Designing a minibinder against a capsular polysaccharide biosynthesis protein-like protein

The target was a capsular polysaccharide biosynthesis protein-like protein from Natronorubrum tibetense, possibly a single domain of the full protein. The binder was a helical minibinder of 73 residues.

Target sequence: MRRRESLQTYREHQRSDDLTYKDASANAYSWLRDQAIRNLDCDRSFSSKVLISREDAHGRRIQNKDAVLQLLEPLGFQELVLSELSFQEQVKSFSGAEIIISPHGAGLINTIFAPDNCKVIELFPEWVKPTFFILSNTLGHQYGYIECDQTRRDLIVDIDELNRMLENMDII

Starting binder sequence: RSILFGGYLEVFRNSNATPEQSKDVAQFMLFVLEEEPSATDEKIRLIEEKLASGDFEKESVYDALEKAMKLFR

Predicted starting complex, target first:
């Protein structure tokens, strides 16, 4: 259901940017990925399954992160806080990522480094934006999103809904 | 925040981008700016002016993007 609603939102916004946005940006993404990976100098290892958290941010943190990690860690997910990573570490972590779960944020631009067929799950507060749905479609990534409950400026993730999304995207 | 724009700019700096690739990078950097909370009309206008200029030699594009980055502060 929520994946279907995201596609409807995408279709409603698609008319102004369909062809020009897609063609130019896709060439730049592929080229930038190749340049960044070619010069990658990072010894850290990262899981192919990543939860991006904003623990050091002022908003869109995951209030019930412990419950989310209880679901995700047995599946092999690693929590990353991007502001604690150098840019090289961010490139390295995304370049090996097969599954990315993240709140909405500029850090999702790094999915340009992710492999083809990466699966992306975006976590929204009580609003949505098509930005990373469009990017994922351009990159050939599978995309899902969850509208989370909100307390102040942070997210409360419905664990049953996350579990259903993981099933729907063939992650479990 | 400025770590993302700066990181991408450094990748571009170290590359052997053609003029066409350099133009594509400028369009991408405009996208990066528009997703950052600190974006300003002045920064956006700088990159848009470069895109309209017809001059996409790598160093010319890099100079415009570096100037936009410095306006973050």
């Amino acid at each position: 259901m929520r994946r279907r609603e995201s596609l409807q939102t995408y279709r409603e916004h698609q008319r102004s940017d369909d062809l020009t946005y897609k063609d130019a940006s896709a060439n730049a993404y592929s080229w930038l990925r190749d340049q960044a990976i070619r010069n990658l100098d990072c010894d850290r290892s990262f899981s192919s399954k990543v939860l991006i958290s904003r623990e050091d941010a002022h908003g869109r943190r995951i209030q019930n992160k412990d419950a989310v990690l209880q679901l995700l860690e047995p599946l092999g997910f690693q929590e990353l806080v991007l502001s604690e990573l150098s840019f090289q570490e961010q490139v390295k972590s995304f370049s090996g990522a097969e599954i990315i779960i993240s709140p909405h944020g500029a850090g999702l631009i790094n999915t340009i480094f992710a492999p083809d067929n990466c699966k992306v799950i975006e976590l929204f507060p009580e609003w949505v934006k098509p930005t990373f749905f469009i990017l994922s479609n351009t990159l050939g990534h599978q995309y899902g999103y969850i509208e989370c409950d909100q307390t102040r400026r942070d997210l409360i993730v419905d664990i049953d809904e996350l579990n259903r999304m993981l099933e729907n995207m063939d992650i479990i | 925040r400025s770590i993302l724009f700066g990181g991408y700019l450094e990748v571009f700096r170290n590359s052997n981008a053609t003029p066409e690739q350099s133009k594509d990078v400028a369009q991408f950097m405009l996208f990066v700016l528009e997703e950052e909370p600190s974006a300003t009309d002045e920064k956006i206008r700088l990159i848009e002016e470069k895109l309209a200029s017809g001059d996409f030699e790598k160093e010319s594009v890099y100079d415009a993007l570096e100037k936009a980055m410095k306006l973050f502060r």

The site was mostly helical. On one side lay the target's Ala28, Tyr29, Trp31, Leu32, Gln35 and Ala36, and on the other its Ala106, Ile109, Asn110, Ile112 and Phe113, with Phe87 and Thr131 also taking part. The starting binder met this largely nonpolar surface with its first two helices and the loop between them. All structures and outcomes described here came from a predictive model, and no binding was measured.

Variant 1. The edit D24E lengthened an acidic side chain in the binder's second helix, where Asp24 rested against the target's Ala28. Predicted binding was essentially unchanged. Glu24 lay against the same alanine, so the extra methylene apparently found nothing new to do, and the starting design was retained.

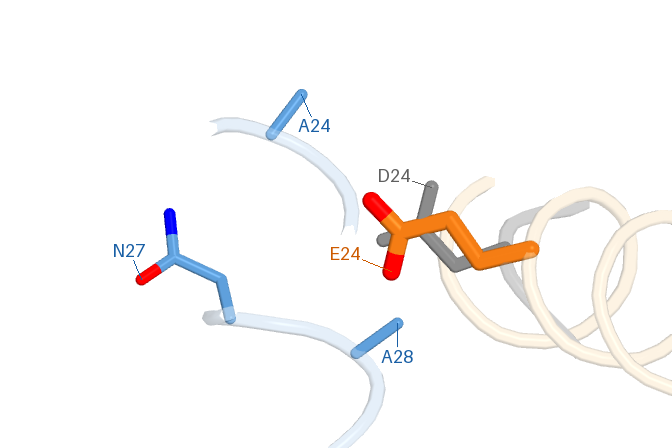
The D24E edit near the target's Ala24, Asn27 and Ala28, with the old side chain in gray, the new one in orange and target residues in blue. Each close-up shows one of several predicted models, with close polar atoms joined by dashes; the text follows the consensus of the predictions, so the two can differ.

Variant 2. Further along that helix, E35Y replaced a glutamate that touched the target's Ala106 and Ile109. The variant scored level with the starting design and was set aside. Tyr35 kept those partners, reached the target's His104, Gly105, Thr131 and Phe132, and hydrogen-bonded to Thr131, while binder Val32 lost its hold on Ile109. That loss may have offset the additions; in any case, a wider footprint did not make a better predicted binder.

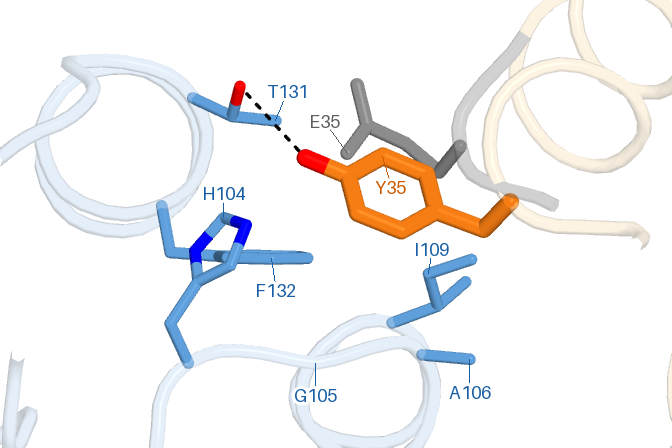
The E35Y edit with the target's His104, Gly105, Ala106, Ile109, Thr131 and Phe132.

Variant 3. The edit F28A removed the ring of binder Phe28, which sat among the target's Tyr29, Leu32, Ile109 and Ile112. The result was a large predicted loss. Ala28 of the binder reached only Tyr29, and contacts shifted along the first helix, where Leu4 changed partners and Tyr8 let go of the target's Phe87 and Ile109. The ring probably filled a hydrophobic hollow and helped to seat both helices.

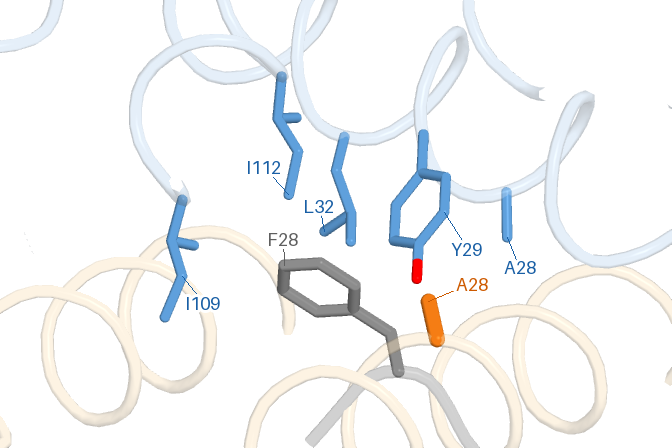
The F28A edit with the target's Ala28, Tyr29, Leu32, Ile109 and Ile112.

Variant 4. In the binder's first helix, F12S exchanged a phenylalanine lying against the target's Trp31 for a small polar residue. This variant was predicted to bind more weakly than the starting design. Ser12 still touched Trp31, but a serine offers an indole ring far less nonpolar surface than a phenyl group does, which likely explained the drop.

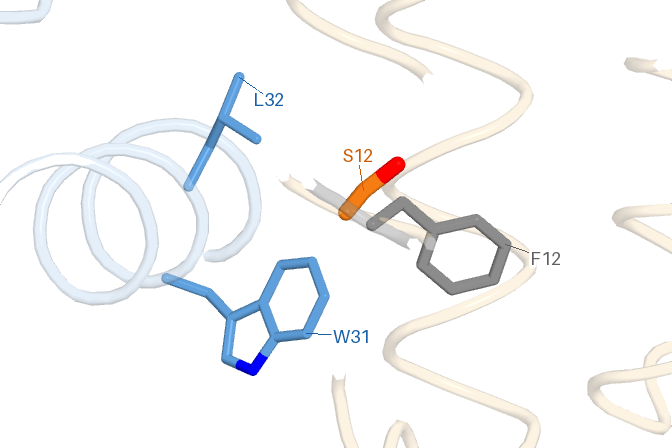
The F12S edit with the target's Trp31 and Leu32.

Variant 5. The edit Q27M altered a glutamine in the binder's second helix that had no persistent contact with the target. It was predicted to be harmless, though no help either, and was not kept. Met27 only grazed the target's Asp23 and Ala24. Elsewhere, binder Leu4 gained the target's Ile109 and binder Phe31 gained its Leu135, while binder Tyr8 lost both Ile109 and a hydrogen bond to Asn110. These shifts may have roughly cancelled.

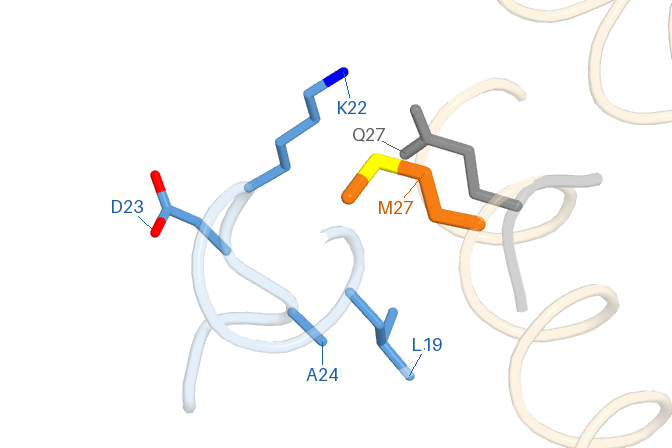
The Q27M edit with the target's Leu19, Lys22, Asp23 and Ala24.

Variant 6. Two edits came together, D24Q and F28L. Binder Asp24 had touched the target's Ala28, and binder Phe28 its Tyr29, Leu32, Ile109 and Ile112. The pair scored below the starting design. Gln24 kept the alanine contact, but Leu28 merely brushed the residues that had surrounded the ring. New contacts from binder Gln27 to target Tyr21, and a hydrogen bond from binder Glu35 to target His104, did not make up the difference. An underfilled hollow would fit variant 3, although the lost charge at position 24 could also have contributed.

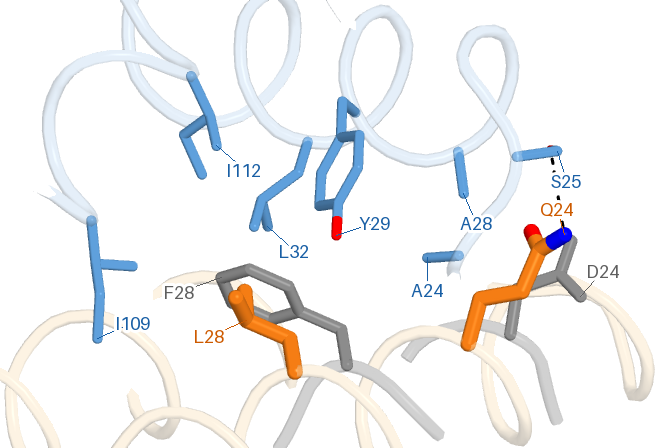
The F28L and D24Q edits with the target's Ala24, Ser25, Ala28, Tyr29, Leu32, Ile109 and Ile112.

Variant 7. The edit V25F enlarged a valine in the binder's second helix that touched the target's Trp31. This variant was predicted to bind more tightly and became the best design so far. Phe25 lay against both Trp31 and Leu32 of the target, and binder Val11 also picked up Leu32. The ring presumably covered this nonpolar patch more fully than valine could.

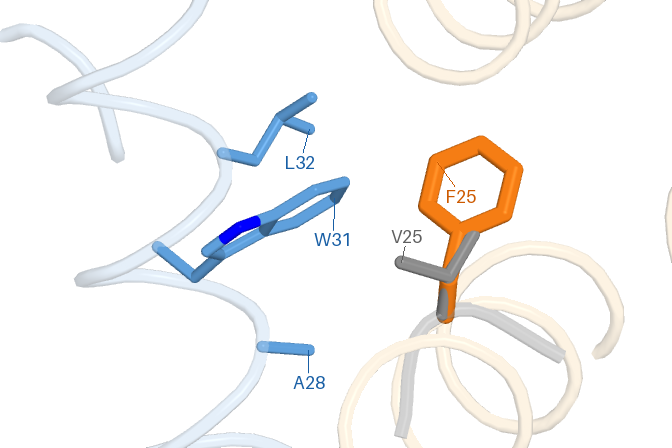
The V25F edit with the target's Ala28, Trp31 and Leu32.

Variant 8. The edits F25V and F28Y restored valine where binder Phe25 touched the target's Trp31 and Leu32, and added a hydroxyl to the ring held among its Tyr29, Leu32, Ile109 and Ile112. The combination was a far poorer predicted binder than the best design so far. Val25 no longer reached Leu32, while Tyr28 kept the same neighbors; binder Tyr8 gained the target's Ile112, and binder Leu4 lost its Ala106. Undoing V25F would account for some of the fall. Its size suggested that the hydroxyl was also costly, perhaps because it entered nonpolar surroundings without a hydrogen-bonding partner.

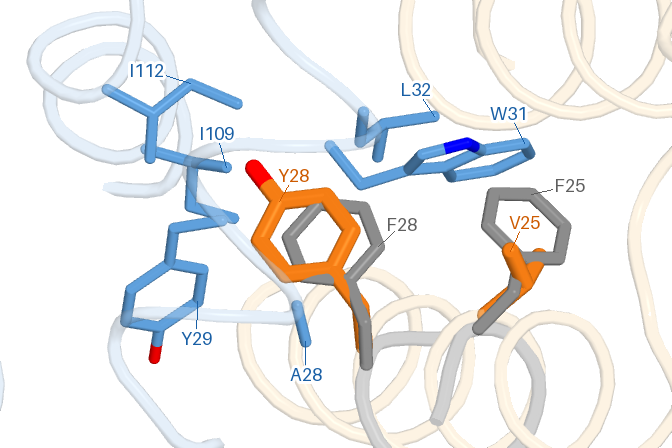
The F28Y and F25V edits with the target's Ala28, Tyr29, Trp31, Leu32, Ile109 and Ile112.

Variant 9. In the binder's first helix, N14D put a negative charge in place of an asparagine with no lasting target contact. There was neither a predicted gain nor a predicted loss, so the best design so far stood. Asp14 also stayed clear of the target, which was probably why its charge mattered little.

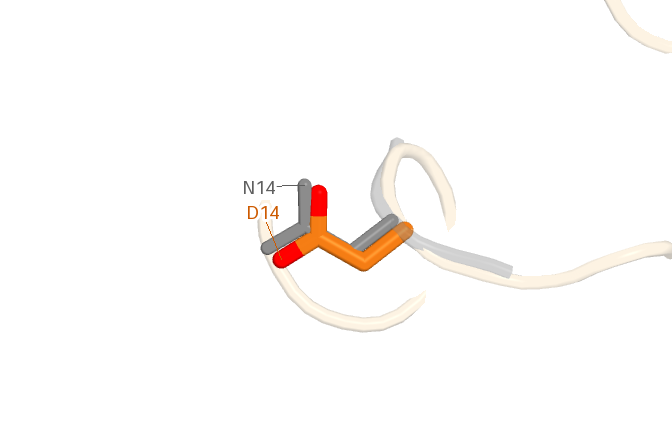
The N14D edit, with no target residue near enough to be drawn.

Variant 10. The edits Q21E and E34L both fell in the binder's second helix. Gln21 had lain against the target's Trp31 and hydrogen-bonded to it, whereas Glu34 had no regular partner on the target. Together they brought a predicted gain, and both were carried forward with Phe25. Glu21 stayed against Trp31 without the hydrogen bond, and Leu34 reached the target's Tyr10. Leucine suits an aromatic neighbor, but this variant could not show which edit was responsible.

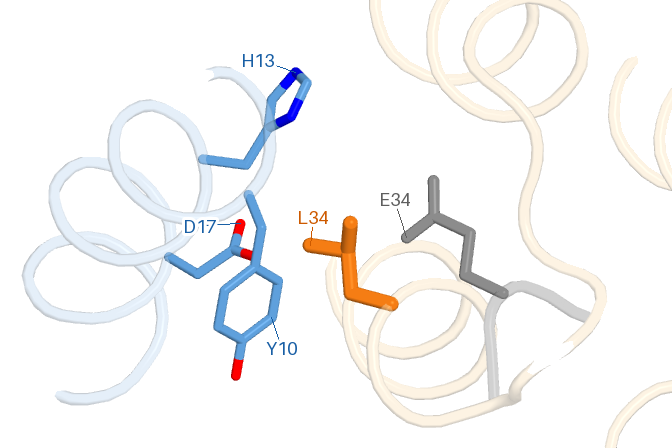
The E34L edit with the target's Tyr10, His13 and Asp17.

Variant 11. The edit A52K lay in the binder's third helix, at an alanine that did not engage the target. It scored about the same as the best design so far and was not adopted. Lys52 made no stable contact either, as one would expect of a position away from the interface.

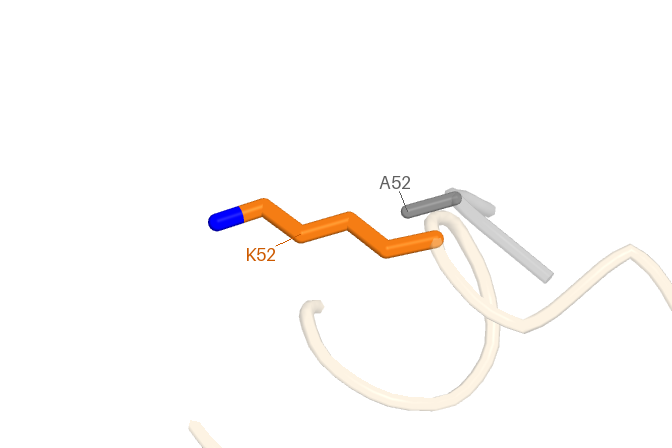
The A52K edit, with no target residue within drawing range.

Variant 12. With V11W, tryptophan replaced a valine in the binder's first helix that nestled among the target's Leu32, Gln35, Ala36 and Phe87. The edit was predicted to be harmful. Trp11 extended to the target's Asn39, Val91 and Phe113 but gave up Leu32. Binder Tyr8 lost its hydrogen bond to target Asn110, binder Ala17 left Trp31, and binder Leu4 moved from Ala106 to Phe87. The indole was probably too bulky for the space and displaced the helix.

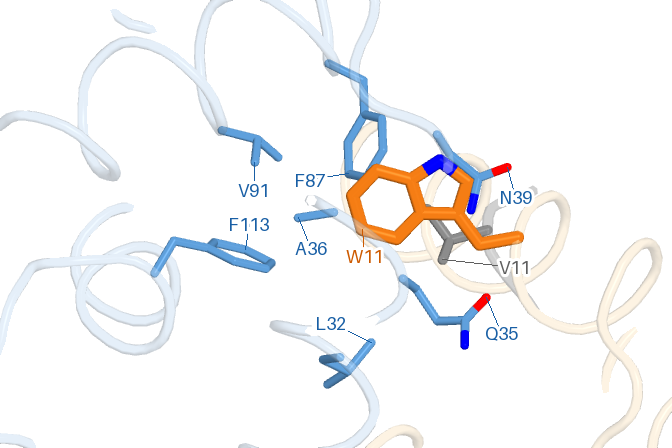
The V11W edit with the target's Leu32, Gln35, Ala36, Asn39, Phe87, Val91 and Phe113.

Variant 13. The edit L34E returned glutamate to the binder position where leucine touched the target's Tyr10, and D55N neutralized a binder loop aspartate that had no steady partner on the target. Predicted binding hardly moved, and neither edit was kept. Glu34 lay against the target's Tyr21, binder Phe31 gained its Lys22, and Asn55 remained out of contact. Leu34 therefore seemed dispensable. This hinted that Q21E mattered in variant 10, although it was never tried alone and its contacts offered no explanation.

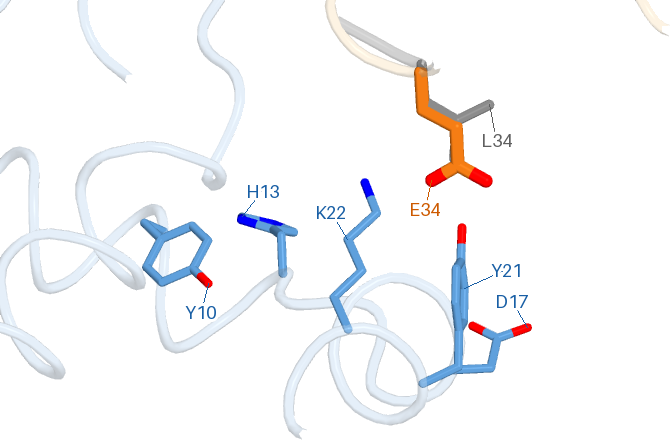
The L34E edit with the target's Tyr10, His13, Asp17, Tyr21 and Lys22.

Variant 14. The edit A26L enlarged an alanine in the binder's second helix that had no sustained contact with the target. The variant was an equally good predicted binder, leaving the best design so far in place. Leu26 found no partner, although binder Ser15 regained the target's Gln35. Unlike its neighbor at position 25, this side chain presumably pointed away from the site.

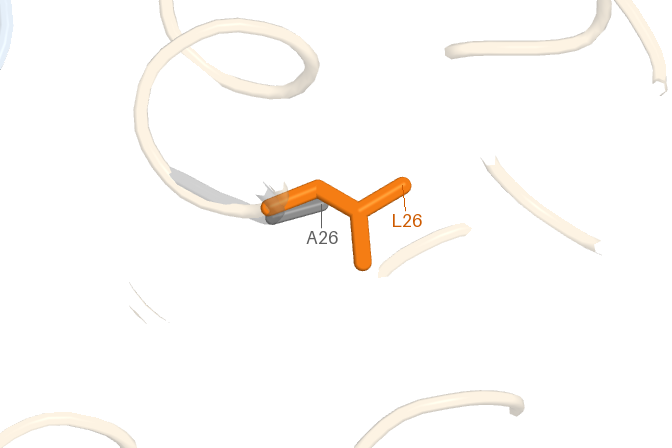
The A26L edit, with no target residue close enough to appear.

Variant 15. The edit N14D was tried again, now in the design carrying Glu21 and Leu34, where binder Asn14 still had no regular target contact. Once more it was predicted to be neutral and was dropped. Asp14 stayed off the target, consistent with a position that contributed little to the interface.

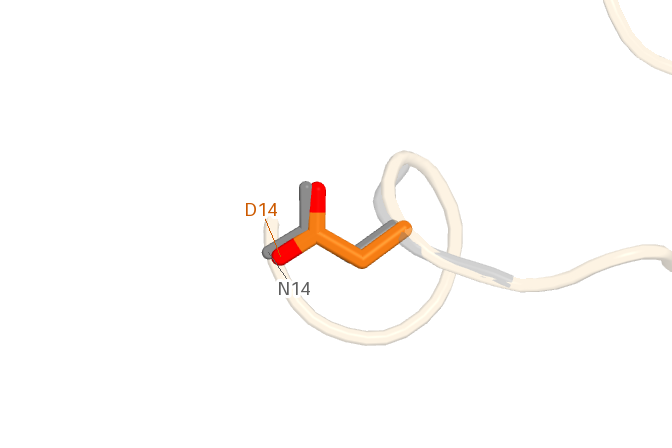
The N14D edit in this later design, with no target residue near enough to show.

The best design overall was variant 10, which carried Q21E, V25F and E34L. It was predicted to bind more tightly than the starting design, and its interface was modelled with confidence.

Final binder sequence: RSILFGGYLEVFRNSNATPEESKDFAQFMLFVLLEEPSATDEKIRLIEEKLASGDFEKESVYDALEKAMKLFR

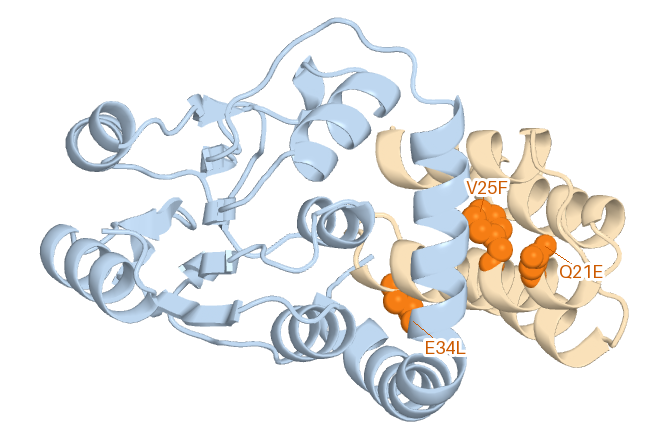
The whole final complex, with the target in pale blue, the binder in pale orange and the side chains that differ from the start as orange spheres.

The predictions favored a close hydrophobic fit built around binder Phe28, set among the target's Tyr29, Leu32, Ile109 and Ile112. Every variant that put alanine, leucine or tyrosine there scored lower, though only alanine was tried as a lone edit. At the target's Trp31, they favored aromatic rings at binder positions 12 and 25 over serine and valine respectively. Position 11, beside the target's Gln35, Ala36 and Phe87, was better served by a compact valine than by tryptophan.

The final model also had binder Tyr8 against the target's Phe87, Ile109 and Phe113 and hydrogen-bonded to Asn110, binder Leu4 on Ala106, and binder Phe31 and Val32 on Ile109, but none of these positions was varied. Binder Glu35 formed a salt bridge with the target's Lys129, although tyrosine had scored as well there earlier. Glu21 and Leu34 were favored as a pair, and the edits at binder positions 14, 26, 27, 52 and 55 offered no predicted benefit. On these predictions, a binder should keep its aromatic rings on the target's nonpolar patches, and avoid shrinking them, adding polarity at position 28 or crowding position 11.